Mutational analysis of an antibody Fv modelled against MTOR

The target is MTOR, with the sequence: MKHFGELEIQATWYEKLHEWEDALVAYDKKMDTNKDDPELMLGRMRCLEALGEWGQLHQQCCEKWTLVNDETQAKMARMAAAAAWGLGEASPWAPGRE

The starting Fv, numbered sequentially along each chain, is: VH: EVQLVESGGGLVQPGGSLRLSCAASGFTSSRNDMHWVRQAPGKGLEWVAYILTRLNRPYYADSVKGRFTISADTSKNTAYLQMNSLRAEDTAVYYCARDPEGEVLPAFLYWGQGTLVTVSS VL: DIQMTQSPSSLSASVGDRVTITCRASQSSNKGVAWYQQKPGKAPKLLIYSDTTLQSGVPSRFSGSRSGTDFTLTISSLQPEDFATYYCQQDYKKIWTFGQGTKVEIK

A model of the two together, with the target as the first chain:
């Protein structure tokens, strides 16, 4: 990693600093080589939630729902409900089917 | 080879509008996050706008907020700057600029050649 | 917003001189500072990022340092191709700020 002096800055460090855009980018970069890692996916979703990106958060929860285990679904459900509320939907979150 | 090419500059009267384009090529990422930076003749550099394309989320300098709109078309690897209600102080060379791929640090490694916008009566 | 106050605004120097340019940020940030070189009619060129990291292809006579909110670009032995204008830059809360620039001229 010869182009930067801060080579090991991780997504979680940006997240702890509440620099949510940088954290989002960092999670996406790590997912380029770890596409199905549920912890990276959840991290990205936390960034979307913090930024108020309800449409994208809701879409990702729907798209990934059937691809993850029950524990991950439970964490996604809370964020999906937050997204539905932020979008002003009349109904509570209902899990999609894939 | 990595390349950024601006276009759309020209002469416009105060209160007028212009749309600038920044075409990107040679990048391995299709995410197309982009900045606009301007430089008035004989003056220093001034950051103008940024778009985080994965969220379609724009950020603006206070001097242009409400008048300029940044956007991107990721299918064309192109970013745009719509400039409305132009003023004489908007006269500048407009550069597009981009961070290194794969990095989260705020450095402008890649720059276009610039396109001149002149706002004059 | 962070203001970046760059000094001097200009300087005259001879080939071989050691040149030092300073930027001061108006407040602390966890972000590094970048330094750019610009020649007339050309786009800026990145020299240093993250305070001290030399961009690939940049001569080793360029170096950067940080002390608190003071940031320094040093050219250890000025060369004819180094006559240019230099800018510092930092970001804070998604606002990017440049210093006003330092013009390095031949004496």
């Amino acid at each position: 990693m010869k182009h930067f002096g801060e080579l090991e800055i991780q997504a979680t460090w940006y997240e702890k600093l509440h620099e949510w855009e940088d954290a989002l980018v960092a999670y996406d970069k790590k997912m380029d080589t770890n596409k199905d890692d549920p912890e990276l996916m959840l991290g990205r979703m936390r960034c979307l939630e913090a930024l108020g990106e309800w449409g994208q958060l809701h879409q990702q929860c729907c798209e990934k729902w059937t691809l993850v285990n029950d524990e991950t679904q439970a964490k996604m459900a809370r964020m999906a409900a937050a997204a539905a509320w932020g979008l002003g939907e009349a109904s509570p979150w209902a899990p999609g089917r894939e | 080879e990595v390349q950024l090419v601006e276009s759309g500059g020209g002469l416009v009267q105060p209160g007028g509008s212009l749309r600038l384009s920044c075409a990107a090529s040679g990048f391995t990422s299709s995410r197309n996050d982009m900045h606009w930076v301007r430089q008035a003749p004989g003056k220093g550099l001034e950051w103008v706008a940024y778009i985080l394309t994965r969220l379609n989320r724009p950020y603006y300098a206070d001097s242009v907020k409400g008048r300029f709109t940044i956007s991107a078309d990721t299918s064309k690897n192109t970013a745009y700057l719509q400039m409305n209600s132009l003023r004489a102080e908007d006269t500048a060379v407009y550069y597009c600029a981009r961070d290194p791929e794969g990095e989260v640090l705020p450095a402008f490694l890649y720059w276009g050649q610039g396109t001149l916008v002149t706002v004059s009566s | 917003d962070i203001q970046m106050t760059q000094s001097p605004s200009s300087l005259s120097a001879s080939v071989g001189d050691r040149v030092t340019i300073t930027c001061r940020a108006s407040q602390s940030s966890n972000k590094g500072v970048a330094w750019y070189q610009q020649k007339p009619g050309k786009a800026p060129k990145l020299l240093i990022y993250s305070d001290t990291t030399l961009q690939s292809g940049v001569p080793s006579r360029f170096s950067g340092s940080r002390s608190g909110t003071d940031f320094t670009l040093t050219i250890s032995s000025l060369q004819p191709e180094d006559f240019a204008t230099y800018y510092c830059q930092q970001d804070y809360k998604k606002i990017w700020t440049f210093g006003q620039g330092t013009k390095v001229e031949i004496k």

All structures and binding effects here are computed predictions, with no experimental measurement behind them.

The starting Fv is the first template, the design against which candidates are judged. Heavy-chain L to D at position 52 with L to V at position 55 likely makes a far poorer binder. In the template, heavy-chain L52 rests against target E21, and L55 against target L24, L48 and E53. The candidate cannot be placed reliably. Aspartate may repel E21, and the shorter valine may underfill the leucine patch.

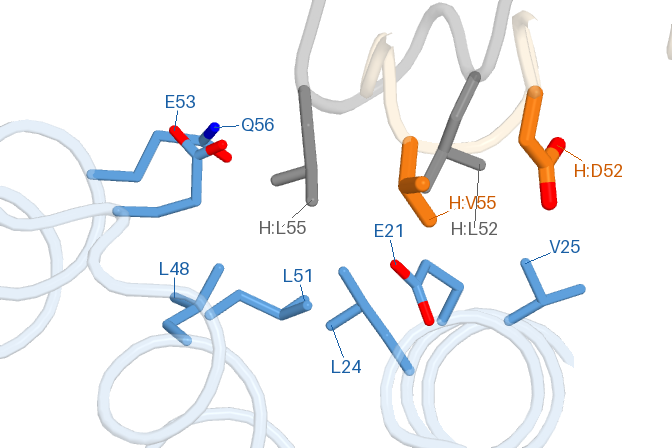
Heavy-chain L to D at position 52 and L to V at position 55 near target E21, L24 and L48, with old side chains gray, new ones orange and target residues blue. Here and below, any dashes link polar atoms that lie close in one sampled model; the text follows the consensus of the predictions, so the two can differ.

With heavy-chain R to S at position 57 and E to Y at position 103, the predicted hold on the target is much looser. Heavy-chain R57 originally forms a salt bridge with target E53 and a hydrogen bond to the target L51 backbone, while heavy-chain E103 only grazes target K29. No dependable pose emerges, plausibly because serine lacks arginine's charge and reach.

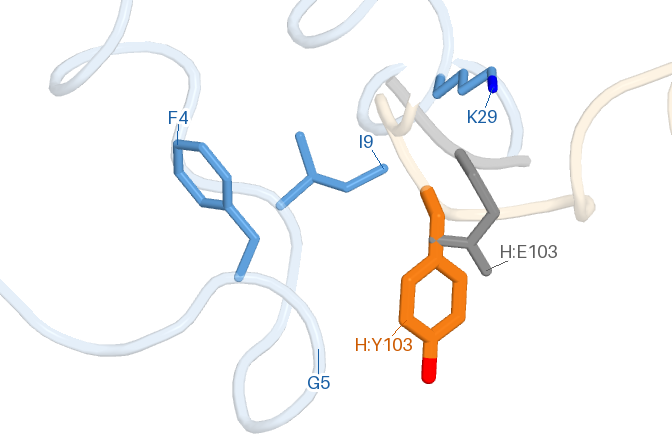
Heavy-chain E to Y at position 103, with target F4, I9 and K29.

For heavy-chain Y to T at position 59 with light-chain Y to G at position 49, estimated affinity is close to the template's. Threonine loses the hydrogen bond and packing with target E21, but heavy-chain R57 gains a salt bridge there, perhaps compensating. The light-chain framework mutation removes only a marginal contact with target residue H3. Neither mutation is kept.

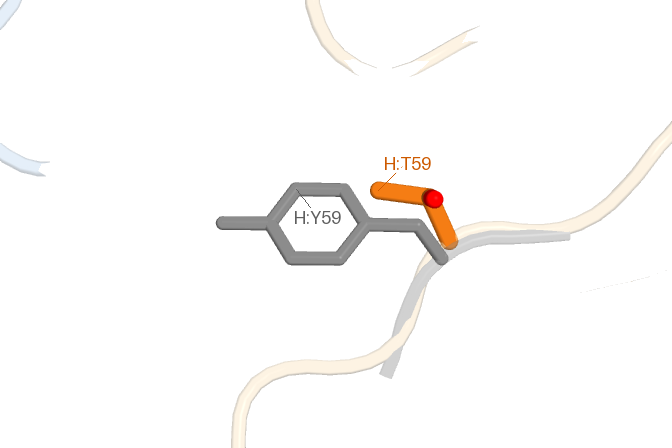
Heavy-chain Y to T at position 59, with the old binder overlaid on the new pose.

With heavy-chain R to K at position 31 and L to F at position 52, the interface is predicted to bind about as well. Lysine gives up arginine's contact with target D28 and salt bridge to D32, while phenylalanine spans target E21 and V25 in a shifted pose. Added nonpolar contact may offset the loss. The template stays.

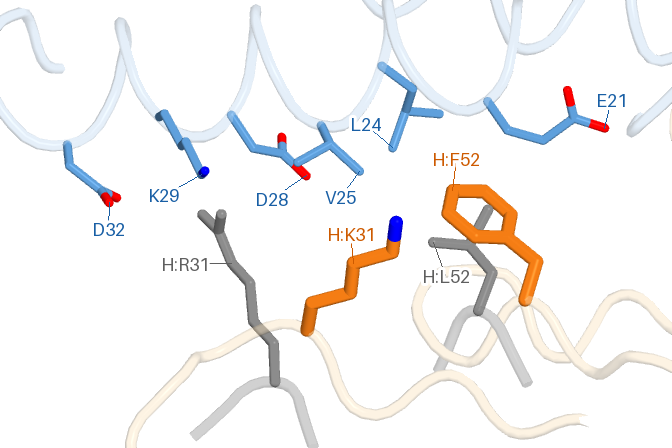
Heavy-chain R to K at position 31 and L to F at position 52, with target E21, V25, D28 and D32.

Heavy-chain R to S at position 54 with light-chain D to S at position 91 is likely on par with the template and is not adopted. Heavy-chain S54 keeps a backbone hydrogen bond to target Q56 but loses the D28 salt bridge and the packing against L24, V25 and D28. Light-chain position 91 has no stable contact either way. The arginine side chain thus appears dispensable in this setting.

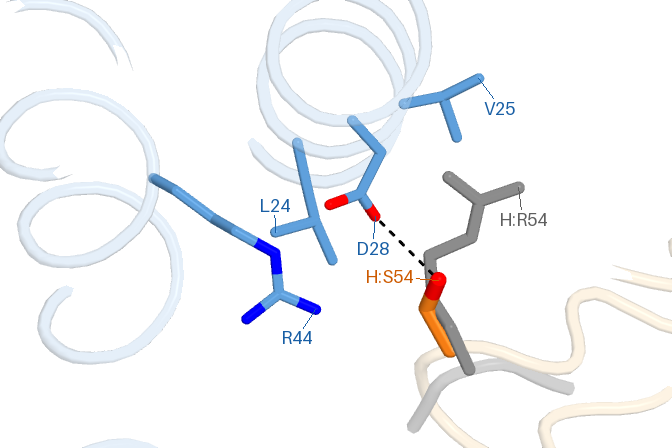
Heavy-chain R to S at position 54, with target L24, V25, D28 and R44.

Heavy-chain L to Q at position 55 with P to W at position 100 gives a much looser modelled hold. No reliable pose is found. Glutamine would put a polar amide against target L24 and L48. Heavy-chain P100 has no lasting target contact, but replacing a rigid proline with bulky tryptophan could distort CDR-H3.

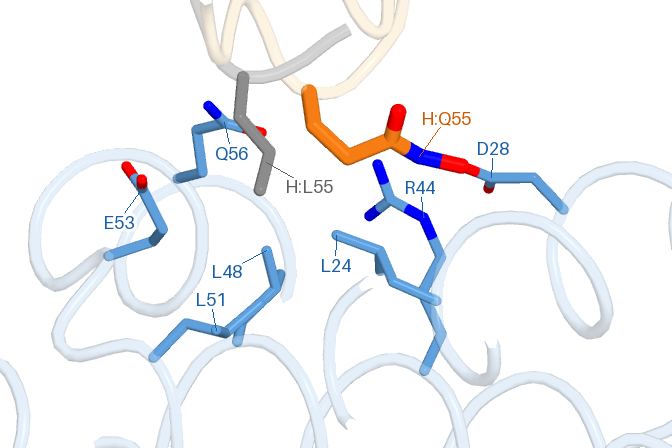
Heavy-chain L to Q at position 55, with target L24, L48 and E53.

For heavy-chain V to R at position 104 with light-chain N to S at position 30, estimated affinity is higher than the template's. Valine lies against target Y14, V25 and A26, whereas arginine only brushes K29 in this model. Light-chain position 30 grazes target L17 before and after. These contacts do not explain the gain. Both mutations enter the template.

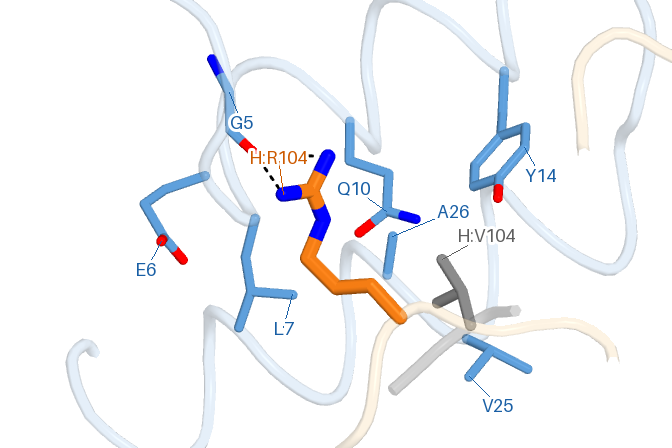
Heavy-chain V to R at position 104, with target Q10, Y14, V25 and A26.

With light-chain K to H at position 31 and K to M at position 94, the interface is expected to bind much as before. Histidine trades salt bridges with target E19 and D22 for a hydrogen bond to E19 and stays against Y14. Methionine keeps contact with target E21 but loses another D22 bridge. The pose shifts, and the remaining contacts apparently suffice. The template is unchanged.

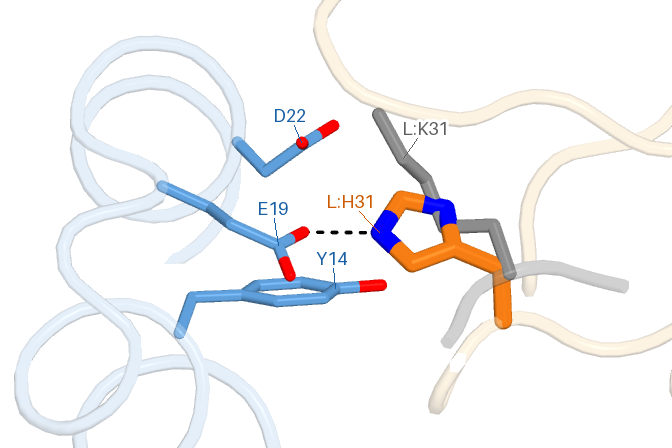
Light-chain K to H at position 31, with target Y14, E19 and D22.

Heavy-chain L to I at position 55 with R to G at position 57 likely yields a far poorer binder. Its placement is uncertain. Glycine cannot reproduce arginine's bonds to target L51 and E53 and may loosen CDR-H2, while isoleucine, branched nearer the backbone, may fit target L24 and L48 less well.

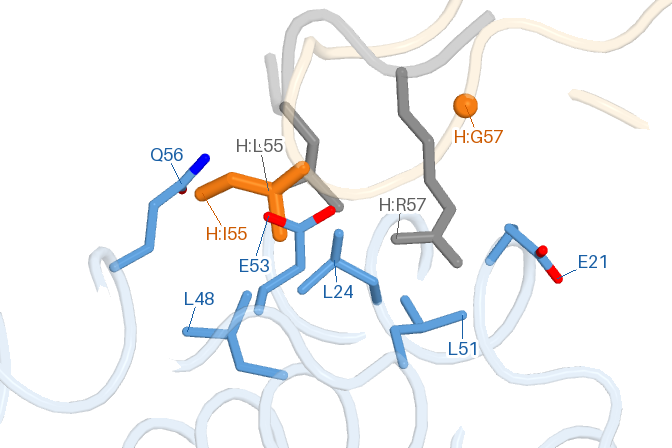
Heavy-chain L to I at position 55 and R to G at position 57, overlaid on the template pose near target L24, L48, L51 and E53.

With heavy-chain L to K at position 52 and E to G at position 103, the computed hold is much looser. The original residues touch target E21 and, faintly, K29, respectively, and the candidate finds no convincing pose. Although lysine could in principle pair with E21, the site may prefer uncharged packing, or glycine may make CDR-H3 too flexible.

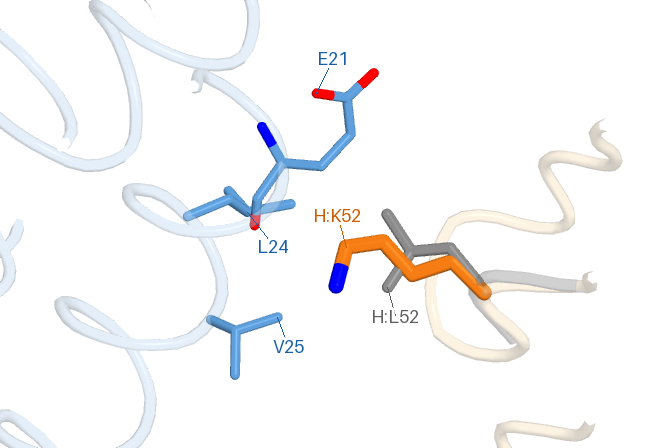
Heavy-chain L to K at position 52, overlaid on the template pose near target E21, L24 and V25.

For heavy-chain E to Q at position 103 with light-chain K to R at position 31, estimated affinity is lower. Glutamine loses the faint contact with target K29. Arginine retains the salt bridge to target D22 but loses the E19 bridge and the packing against Y14 and D22, suggesting that shape matters here as well as charge.

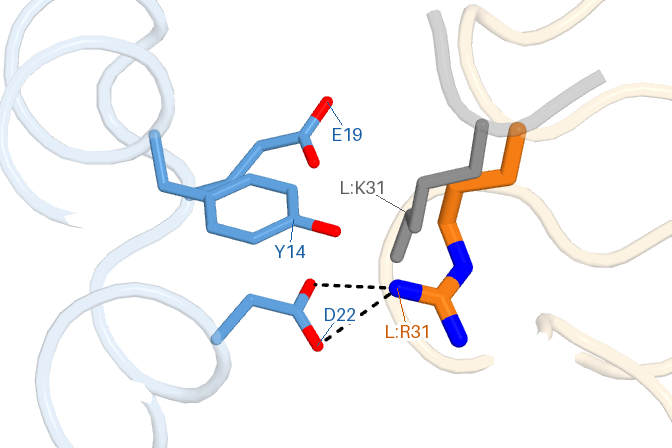
Light-chain K to R at position 31, with target Y14, E19 and D22.

With light-chain S to D at position 30 and K to I at position 31, the interface is predicted to bind far worse. The serine only skims target L17, but the lysine bridges target E19 and D22. No trustworthy pose results. Removing a positive charge and adding a negative one beside these acids probably disfavors association.

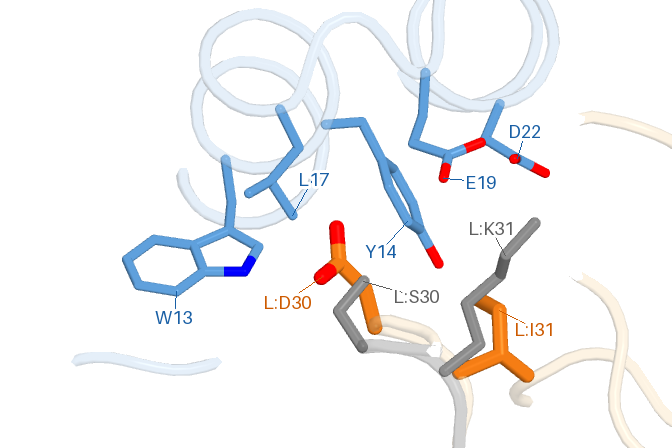
Light-chain S to D at position 30 and K to I at position 31, overlaid on the template pose near target L17, E19 and D22.

Heavy-chain R to N at position 31 with L to P at position 55 likely makes a far better binder. The arginine has no stable contact in this template, whereas asparagine meets target V25. Proline preserves leucine's contacts with target L24, L48 and E53 and adds Q56. As the pose shifts, heavy-chain S29 and S30 gain hydrogen bonds to target D32, and heavy-chain R54 leaves target L24 and V25 while gaining a backbone hydrogen bond to R44. Proline may stiffen CDR-H2 in a suitable shape, but neither mutation is tested alone. Both join the template.

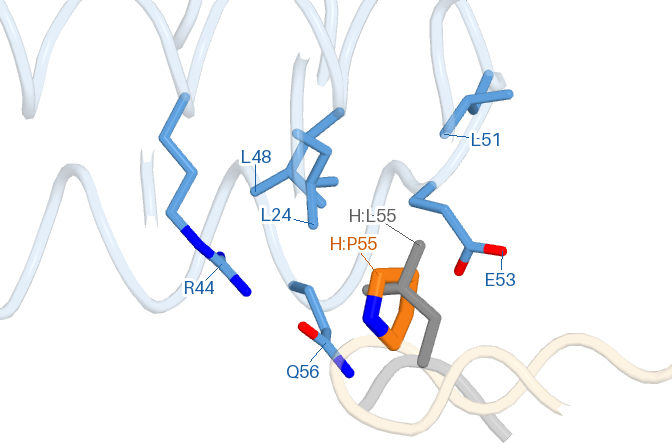
Heavy-chain L to P at position 55, with target L24, L48, E53 and Q56.

Judged against this template, heavy-chain R to T at position 54 with R to V at position 104 has a much looser predicted hold. Threonine keeps the backbone bond to target R44 but loses the D28 salt bridge. In the template, heavy-chain R104 now bridges target D22, makes backbone hydrogen bonds with Q10 and Y14, and lies along Y14, D22, V25 and A26. Valine offers only packing with target L7, A26 and K29. Losing both salt bridges may account for much of the decline.

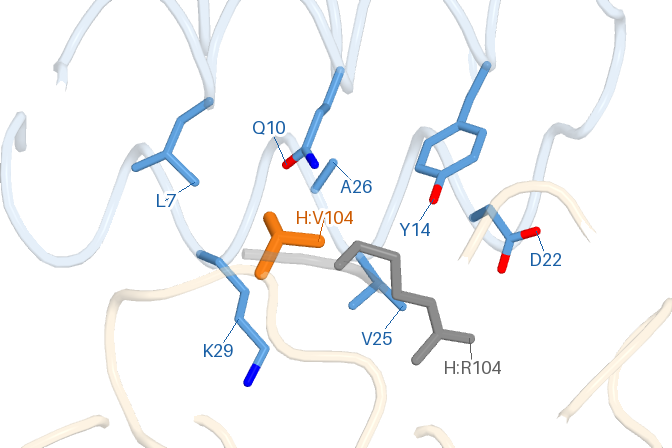
Heavy-chain R to V at position 104, with target Q10, Y14, D22 and A26.

For heavy-chain R to N at position 57 with G to E at position 102, estimated affinity is far lower. Asparagine bonds to target E21 instead of L51 and E53, and neighboring heavy-chain P55 loses target L48 and Q56. Heavy-chain position 102 remains peripheral, so the loss of a CDR-H2 anchor is the likelier cause.

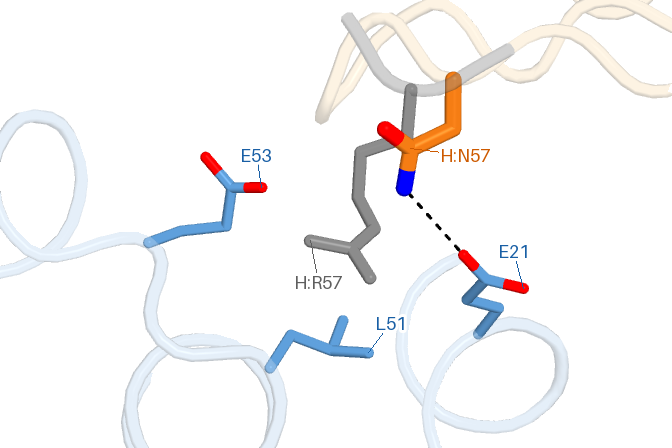
Heavy-chain R to N at position 57, with target E21, L51 and E53.

With heavy-chain D to I at position 33 and L to M at position 52, the interface is expected to bind far worse. In the template, the aspartate scarcely reaches target V25 and the leucine sits against target E21. The candidate has no reliable pose, and these modest contacts do not explain so large a loss.

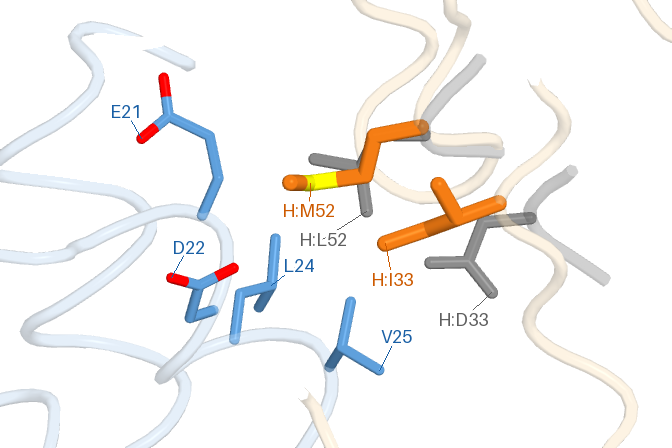
Heavy-chain D to I at position 33 and L to M at position 52, with target E21, D22, L24 and V25.

The best design carries heavy-chain N31, P55 and R104 and light-chain S30. It is predicted to bind far better than the starting Fv, with moderate confidence in its modelled interface. Its sequence is: VH: EVQLVESGGGLVQPGGSLRLSCAASGFTSSNNDMHWVRQAPGKGLEWVAYILTRPNRPYYADSVKGRFTISADTSKNTAYLQMNSLRAEDTAVYYCARDPEGERLPAFLYWGQGTLVTVSS VL: DIQMTQSPSSLSASVGDRVTITCRASQSSSKGVAWYQQKPGKAPKLLIYSDTTLQSGVPSRFSGSRSGTDFTLTISSLQPEDFATYYCQQDYKKIWTFGQGTKVEIK

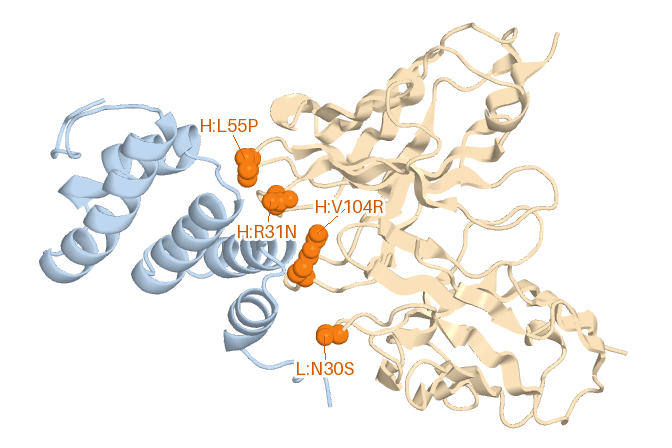
The final complex, with the target pale blue, the binder pale orange and mutated side chains as orange spheres.

Overall, the predictions favor positive side chains facing MTOR's acidic residues: heavy-chain R57 at target E53, heavy-chain R104 at target D22, and light-chain K31 at target E19 and D22, where histidine is also tolerated. They favor heavy-chain P55 against target L24 and L48, together with heavy-chain N31 beside target V25, and leucine or phenylalanine at heavy-chain position 52. Heavy-chain R54 and Y59 and light-chain K94 appear replaceable, at least in earlier templates.

Because all mutations come in pairs, these preferences are inferences. The predictions argue against shortening heavy-chain R57, placing charge at heavy-chain position 52, or making CDR-L1 more acidic. Even conservative replacements, such as methionine at heavy-chain position 52 or valine or isoleucine at heavy-chain position 55, occur only in candidates predicted to bind far worse.